Client: A phenylalanine on a helix marks this site on YdbC, a family protein from Bacillota. How does a nanobody meet it?

Target sequence: MPHTEKQNNDFKFEIVEKIGVLSTDGKGWRKEINLISFNGKTPLIDIRTWSPENRLGKGVTLNETAFNNLIQIIKNKY

Starting nanobody: EVQLVESGGGVVQPGGSLRLSCAASGSISGILFMAWYRQAPGKQRELVALITSSGKTLSADSVKGRFTISRVNAKDTVYLQMNSLRPEDTALYYCYMFRFAGDKLRGYWGQGTLVTVSS

Modelled complex:
């Protein structure tokens, strides 16, 4: 018997602000940076892929601390 | 430094209305959104509504149709019109601003204004 709760189909997201397209591959998949609210929660910086049909792909969200650390790490190293 | 000052909280009966306001001070640029959060006793702080620099709004499902966020374009002042208030809306309400301060993301919190909905 699985330990997990039944997954709810009410997953939702709202792109609060479109920030930019980082890359597009030869099949039309886009890697984008946006400000996204997942399930009504505080919007976060979101870096992920989107299909040509605008379906949500794999990615990562960055809270304020993580985003600022990303910037600082890059600036300090180079 | 950005300072946020909330006002408009108080005691109101169920079914009543309140209008919260939040004035931001300082020289402010790079705003991504301003928002209202609330925290009831024993609960986590939650997003109530936000408004982006372009005027797009998003509200929590629990307040849709009852609460409206708006802003005054010239002065980074936001309002929360709260109608049809219920006892479960009782909470400390916080103004929040999320912005780029230079190349850093920064969040700023007000001190909060108390809303009590009771007979």
């Amino acid at each position: 018997m699985p330990h997990t709760e039944k997954q709810n189909n009410d997953f939702k997201f709202e792109i609060v602000e479109k920030i930019g397209v980082l890359s597009t591959d030869g099949k039309g998949w886009r890697k984008e940076i946006n400000l996204i609210s997942f399930n009504g929660k505080t919007p976060l910086i979101d870096i992920r892929t989107w299909s040509p049909e605008n379906r949500l792909g794999k990615g990562v969200t960055l809270n304020e601390t993580a985003f600022n650390n990303l910037i600082q790490i890059i600036k300090n190293k180079y | 430094e950005v300072q946020l000052v909330e006002s408009g909280g108080g005691v109101v009966q169920p079914g009543g209305s309140l209008r919260l306001s939040c004035a931001a001070s300082g020289s402010i640029s790079g705003i991504l959104f301003m928002a209202w959060y609330r925290q009831a006793p024993g609960k986590q702080r939650e997003l109530v509504a936000l408004i982006t620099s372009s005027g797009k709004t998003l509200s929590a499902d629990s307040v849709k149709g009852r609460f409206t966020i708006s802003r005054v374009n010239a002065k980074d002042t936001v309002y929360l019109q709260m109608n049809s208030l219920r006892p479960e809306d009782t909470a400390l309400y916080y103004c929040y601003m999320f912005r780029f301060a230079g190349d850093k993301l920064r969040g700023y919190w007000g001190q909060g204004t108390l809303v009590t909905v009771s007979s």

Consultant: Binder Phe100 and Leu105, in CDR3, lie against that residue, target Phe67. Binder Phe33 covers target Leu35 and Pro43, while CDR2 reaches the strand running through target Glu14 to Glu17. Numbering is sequential along each chain, and mutations are always the binder's. All structures and binding outcomes here are computed, not measured.

Client: What does Thr52Ile/Tyr96Thr/Arg106Lys do?

Consultant: It is predicted to bind more weakly than the start. Originally, Thr52 grazes target Val16 and Glu17, and Tyr96 and Arg106 graze target Glu64. The variant has no reliable pose, so the cause is unclear.

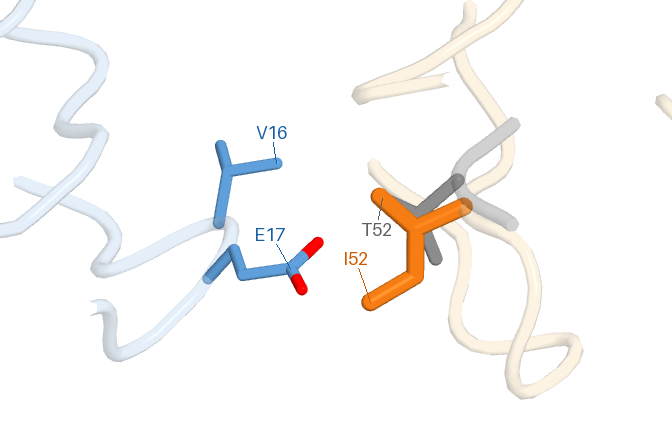
Thr52Ile near target Val16 and Glu17, with the old side chain gray, the new one orange and target residues blue. Here and below, any dashes link polar atoms that lie close in one sampled model; some don't hold up in repeat predictions, and the text doesn't count them.

Client: And Ser54Asn/Phe100Leu/Lys104Leu?

Consultant: Predicted affinity is about level with the start. Leu100 gives up the ring's contact with target Phe67, while Leu104 settles against target Asn68 and Gln72, so loss and gain may cancel. Position 54 still only brushes target Glu17.

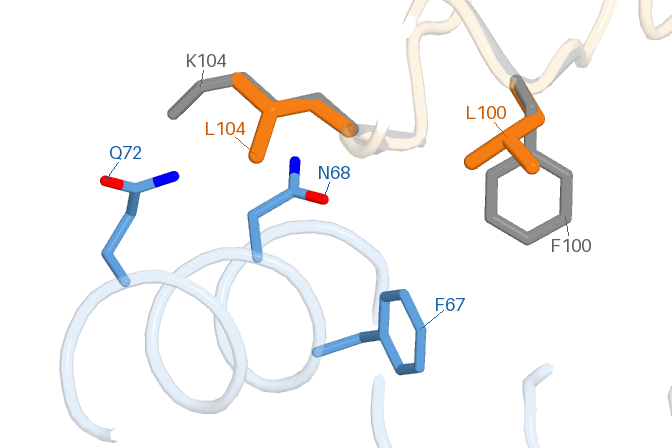
Lys104Leu and Phe100Leu with target Phe67, Asn68 and Gln72.

Client: What about Leu50Gly/Tyr96Leu/Phe100Leu?

Consultant: It scores below the start, and its placement is uncertain. Glycine removes the side chain resting on target Pro43, and the ring against target Phe67 goes too. Thinning both nonpolar contacts plausibly hurts.

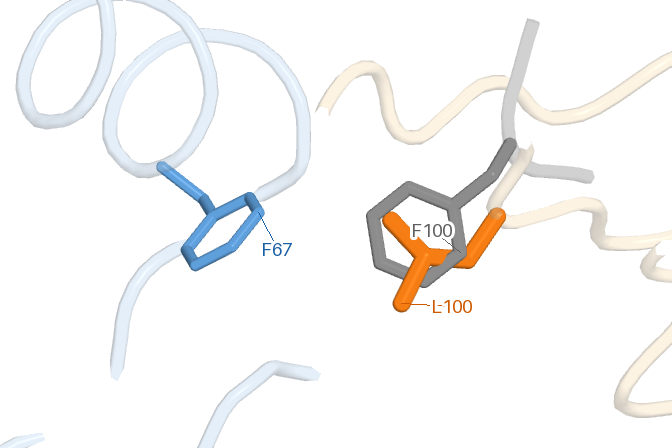
Phe100Leu beside target Phe67.

Client: How does Tyr96Arg/Lys104Asn fare?

Consultant: The modelled interaction holds steady. Arg96 forms a salt bridge with target Glu64, Asn104 just skims target Asn68, and binder Leu50 picks up target Val16. The added contacts bring no net benefit, so the start remains the running best.

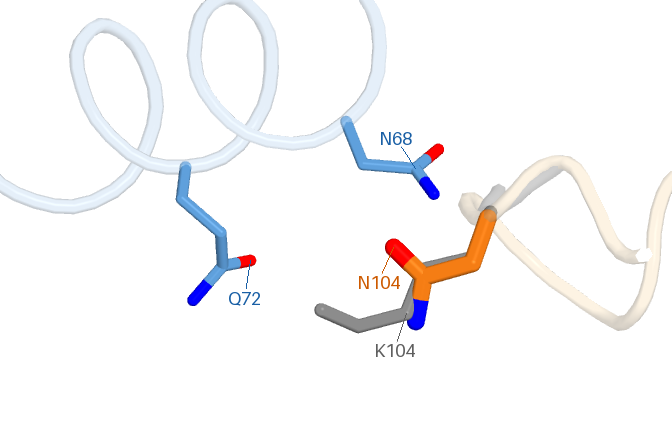
Lys104Asn with target Asn68 and Gln72.

Client: And Leu32Gln/Phe33Leu/Ser54Thr?

Consultant: Predicted affinity falls, and no dependable pose emerges. Leu32 and Ser54 have only marginal contacts to lose, whereas Phe33 covers target Leu35 and Pro43. Losing that ring is a reasonable suspect, though it is not isolated.

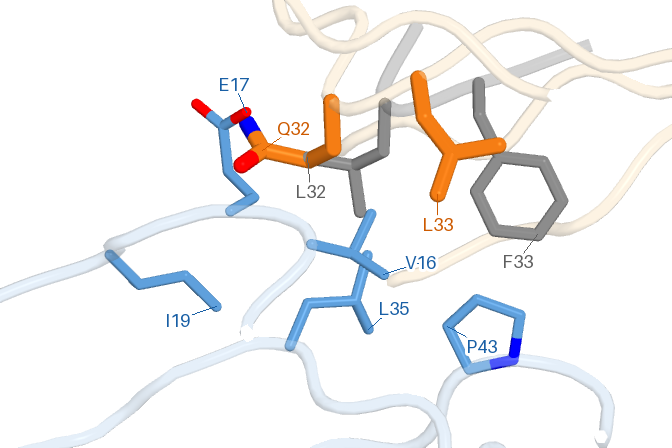
Phe33Leu and Leu32Gln with target Val16, Glu17, Ile19, Leu35 and Pro43.

Client: What happens with Thr52Trp/Ser53Arg/Lys56Tyr?

Consultant: The modelled interaction gets weaker, with no settled geometry. Lys56 normally pairs with target Glu14 and hydrogen-bonds to the target Ile15 backbone. Tyrosine cannot supply that charge, and two larger neighbours may crowd the strand.

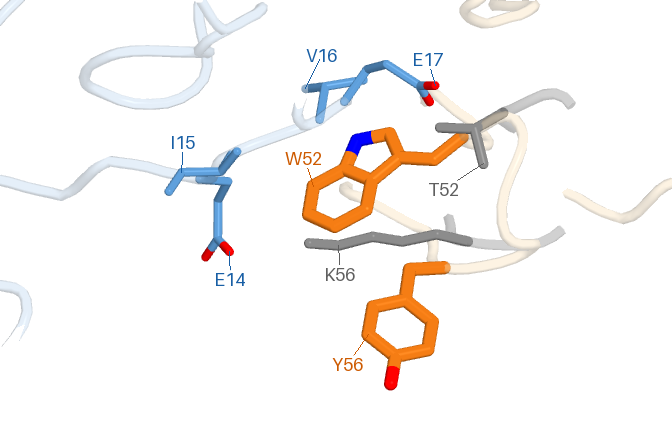
Thr52Trp and Lys56Tyr along target Glu14, Ile15, Val16 and Glu17.

Client: And Leu50Phe/Tyr96Ile/Leu105Thr?

Consultant: It scores far below the start and cannot be placed with confidence. Leu105 nestles against target Ile45 and Phe67, which a shorter, polar threonine probably covers poorly. The other mutations, including the ring introduced near target Pro43, may also contribute.

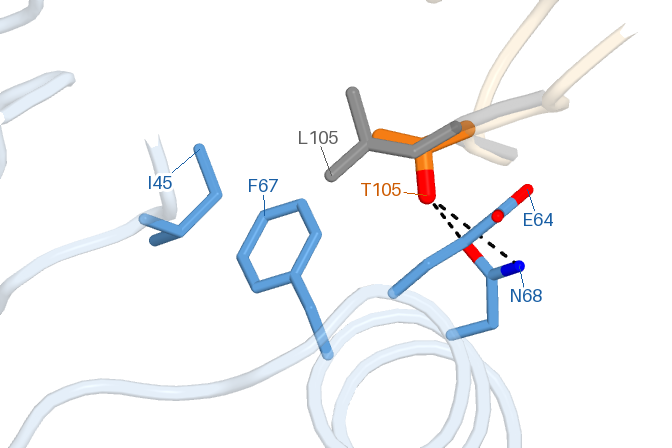
Leu105Thr with target Ile45, Glu64, Phe67 and Asn68.

Client: How about Phe33Trp/Leu50Ile?

Consultant: Predicted affinity decreases, and the pose is unresolved. Both original residues rest on target Pro43. The replacements remain hydrophobic but are bulkier or differently branched, suggesting that shape matters here.

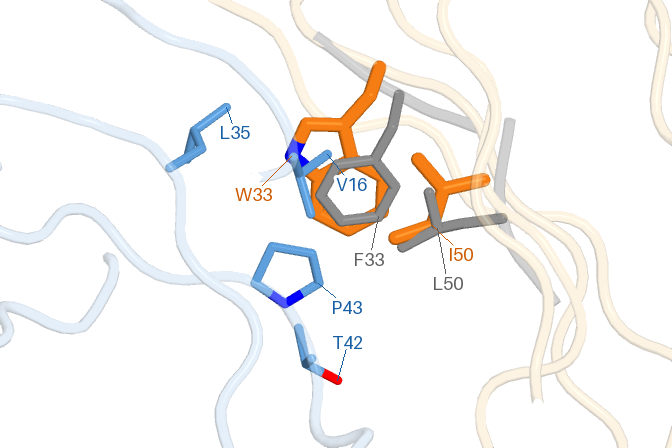
Phe33Trp and Leu50Ile with target Val16, Leu35, Thr42 and Pro43.

Client: What does Gly107Ser do?

Consultant: It is predicted to bind more tightly and becomes the running best. Serine keeps glycine's backbone hydrogen bond to target Glu64 and adds another through its hydroxyl, a good partner for a carboxylate. That likely explains the gain, although binder Lys56 loses its packing against target Glu14.

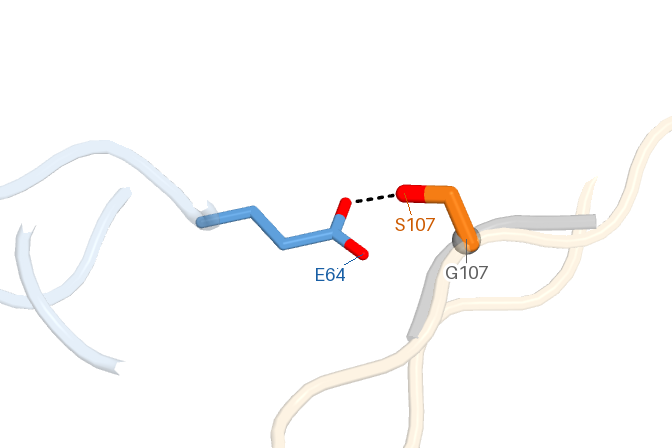
Gly107Ser beside target Glu64.

Client: And Phe33Pro/Leu105Glu?

Consultant: Predicted affinity falls sharply from the running best, leaving no trustworthy pose. Proline removes the aromatic cover over target Leu35 and Pro43. Glutamate would bring a charge against target Ile45 and Phe67, close to the like charge of target Glu64.

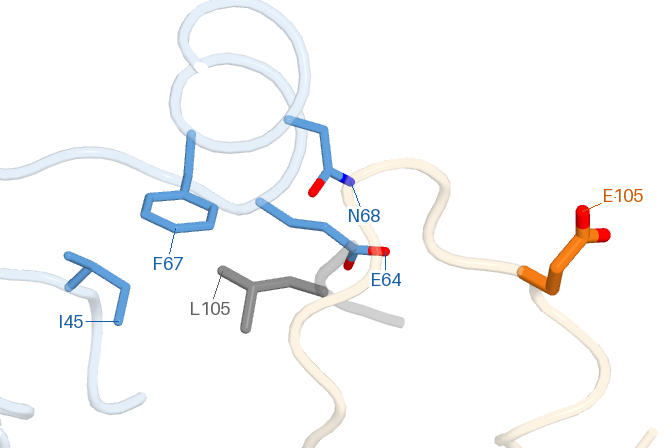
Leu105Glu, laid onto the earlier design's pose, with target Ile45, Glu64, Phe67 and Asn68.

Client: What about Leu105Arg?

Consultant: The modelled interaction gets far weaker, again without a clear pose. This single mutation shows the position matters in itself. With threonine and glutamate also appearing in much poorer variants, the target's Ile45 and Phe67 patch seems to need a nonpolar partner.

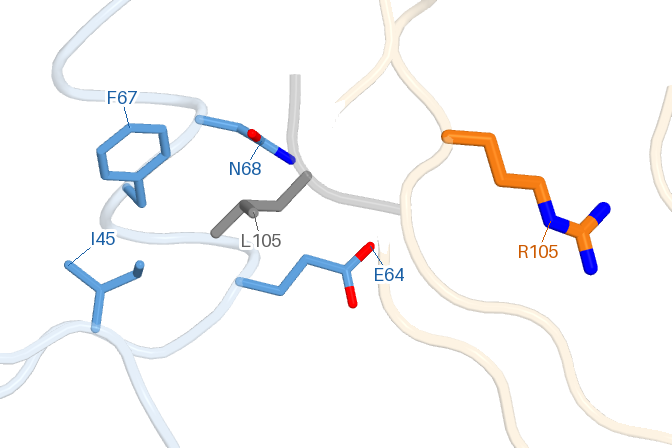
Leu105Arg, laid onto the earlier design's pose, with target Ile45, Glu64, Phe67 and Asn68.

Client: And Asp103Leu?

Consultant: Predicted affinity is essentially unchanged. Aspartate pairs with target Lys75 and leans on target Ile71, whereas leucine only grazes the helix. That salt bridge appears dispensable, and Asp103 stays.

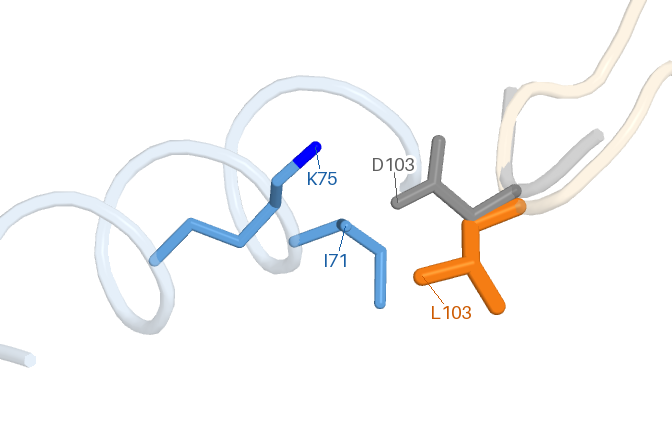
Asp103Leu with target Ile71 and Lys75.

Client: How does Arg106Lys compare?

Consultant: It scores alongside the running best and is not kept. Both positive side chains make only glancing contact with target Glu64, so little changes.

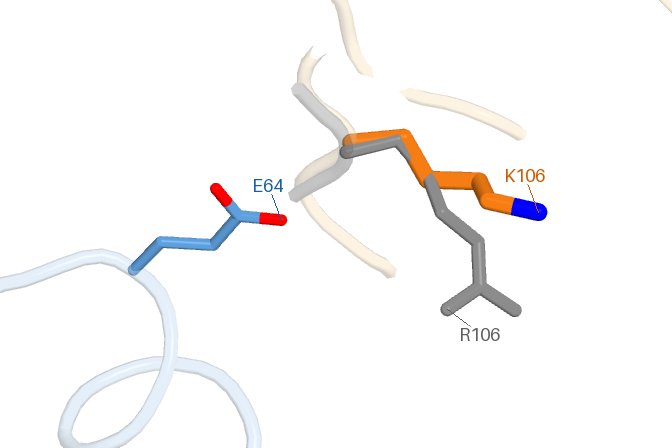
Arg106Lys near target Glu64.

Client: And Ser54Arg/Arg106Ser?

Consultant: Predicted affinity rises, making this the running best. Position 54 merely brushes target Glu17 before and after, as position 106 does target Glu64. A positive charge near Glu17 might help, but the contacts do not explain the gain or assign it to either mutation.

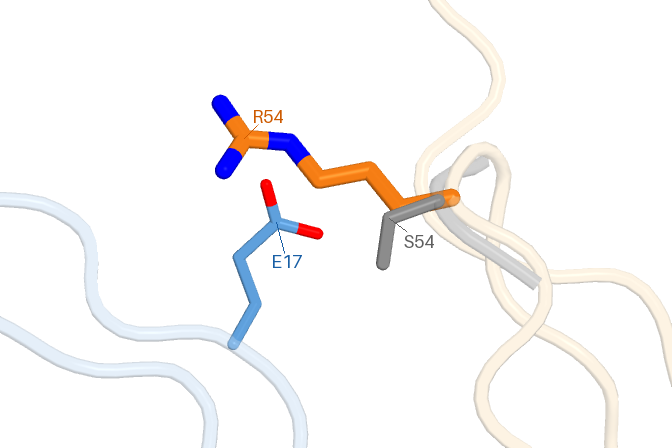
Ser54Arg near target Glu17.

Client: What about Thr52Phe/Asp103Leu/Ser107Lys?

Consultant: It is predicted to bind more weakly. Phe52 gains packing on target Ile15 and Val16, binder Leu32 and Phe33 add contacts, and Lys107 forms a salt bridge with target Glu64. However, Ser107's hydrogen bonds disappear, along with binder Lys56's bond to the Ile15 backbone and the pairing with target Lys75. Those losses may outweigh the extra packing.

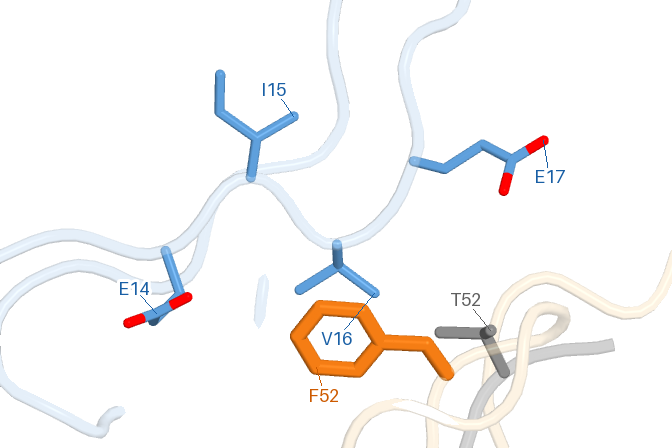
Thr52Phe along target Glu14, Ile15, Val16 and Glu17.

Client: And Lys56Leu/Ser107Arg?

Consultant: This scores below the running best. Leu56 forfeits the links to target Glu14 and Ile15, and Arg107 trades serine's hydrogen bonds for a salt bridge with target Glu64. Binder Leu32 gains target Leu35. Either mutation could be responsible, though both variants with a long cation at 107 fare worse.

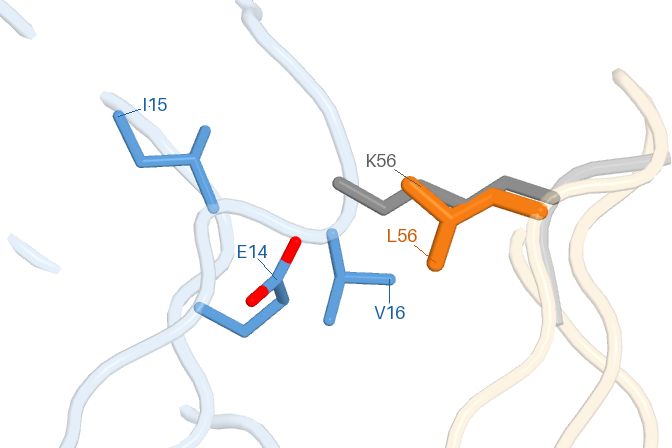
Lys56Leu with target Glu14, Ile15 and Val16.

Client: What does Phe33Tyr/Thr52Ser/Lys104Arg do?

Consultant: The modelled interaction gets stronger, and all three join the running best. Tyr33 retains target Leu35 and Pro43 and reaches target Val16, which Ser52 now also lies against. Arg104 firms up contact with target Asn68. Elsewhere, binder Ser53 hydrogen-bonds to target Glu17 and binder Phe98 meets Leu35. This suggests a closer overall fit, with the credit undivided.

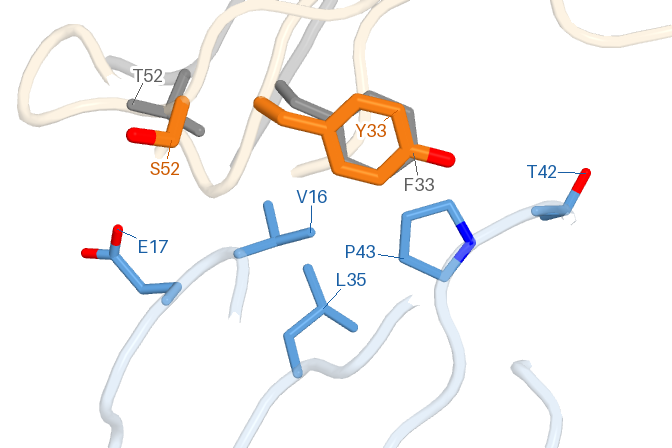
Phe33Tyr and Thr52Ser with target Val16, Glu17, Leu35, Thr42 and Pro43.

Client: And Tyr33Ile/Arg104Val?

Consultant: Predicted affinity decreases. Ile33 keeps target Pro43 but loses target Val16 and Leu35, and Val104 scarcely reaches target Asn68. Both side chains are probably too short to maintain the coverage.

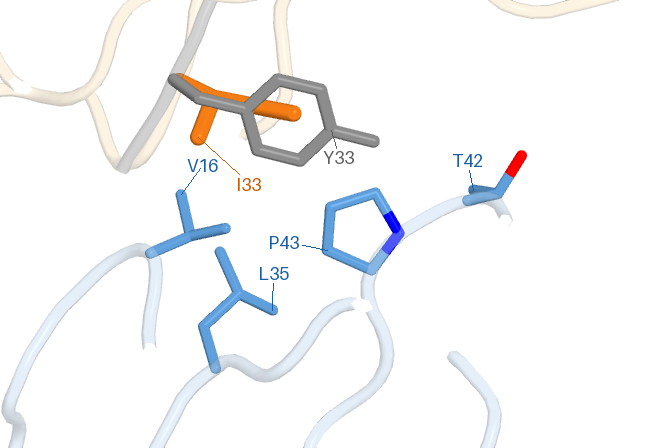
Tyr33Ile with target Val16, Leu35, Thr42 and Pro43.

Client: How about Arg54Ser?

Consultant: Predicted affinity stays about the same. In the running best, Arg54 now forms a salt bridge with target Glu17, and serine substitutes a hydrogen bond. Either seems adequate, and arginine is retained.

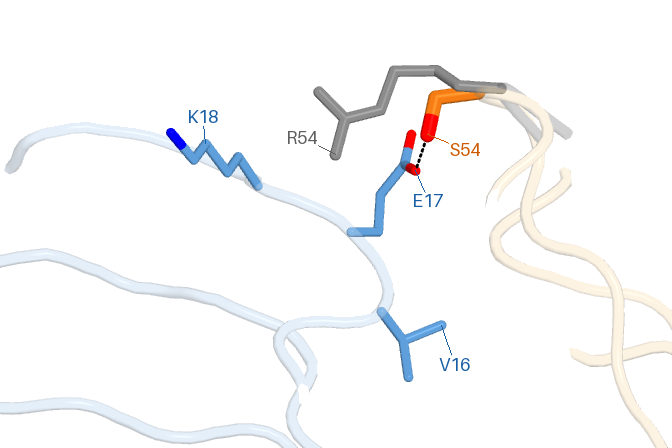
Arg54Ser with target Val16, Glu17 and Lys18.

Client: Which design comes out best overall?

Consultant: The one carrying Phe33Tyr/Thr52Ser/Ser54Arg/Lys104Arg/Arg106Ser/Gly107Ser. It is predicted to bind far more tightly than the start, with moderate confidence in its interface.

Final nanobody: EVQLVESGGGVVQPGGSLRLSCAASGSISGILYMAWYRQAPGKQRELVALISSRGKTLSADSVKGRFTISRVNAKDTVYLQMNSLRPEDTALYYCYMFRFAGDRLSSYWGQGTLVTVSS

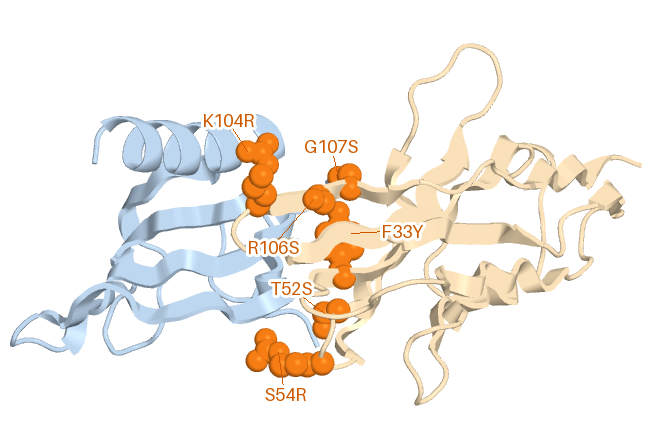
The whole final complex, target pale blue and binder pale orange, with side chains that differ from the start as orange spheres.

Client: So what does this target want from a binder?

Consultant: The predictions favor two nonpolar contacts framed by hydrogen bonds. On the helix side, binder Leu105 meets target Ile45 and Phe67, supported by binder Phe100, and a small hydroxyl at 107 engages target Glu64. These positions have the clearest evidence, since Leu105Arg and Gly107Ser each stand alone.

On the strand side, the predictions favor tyrosine or phenylalanine at binder position 33 and leucine at 50, covering target Val16, Leu35 and Pro43. A small residue at 52 and Lys56 against target Glu14 and Ile15 complete that face, though this evidence comes from combined mutations. Binder positions 54, 103 and 106 are more forgiving.

The predictions argue against charge or polarity at 105 and, less firmly, against shrinking the ring at 33, adding bulk at 52, removing Lys56 or placing a long cation at 107. An extra salt bridge is no guarantee of tighter predicted binding.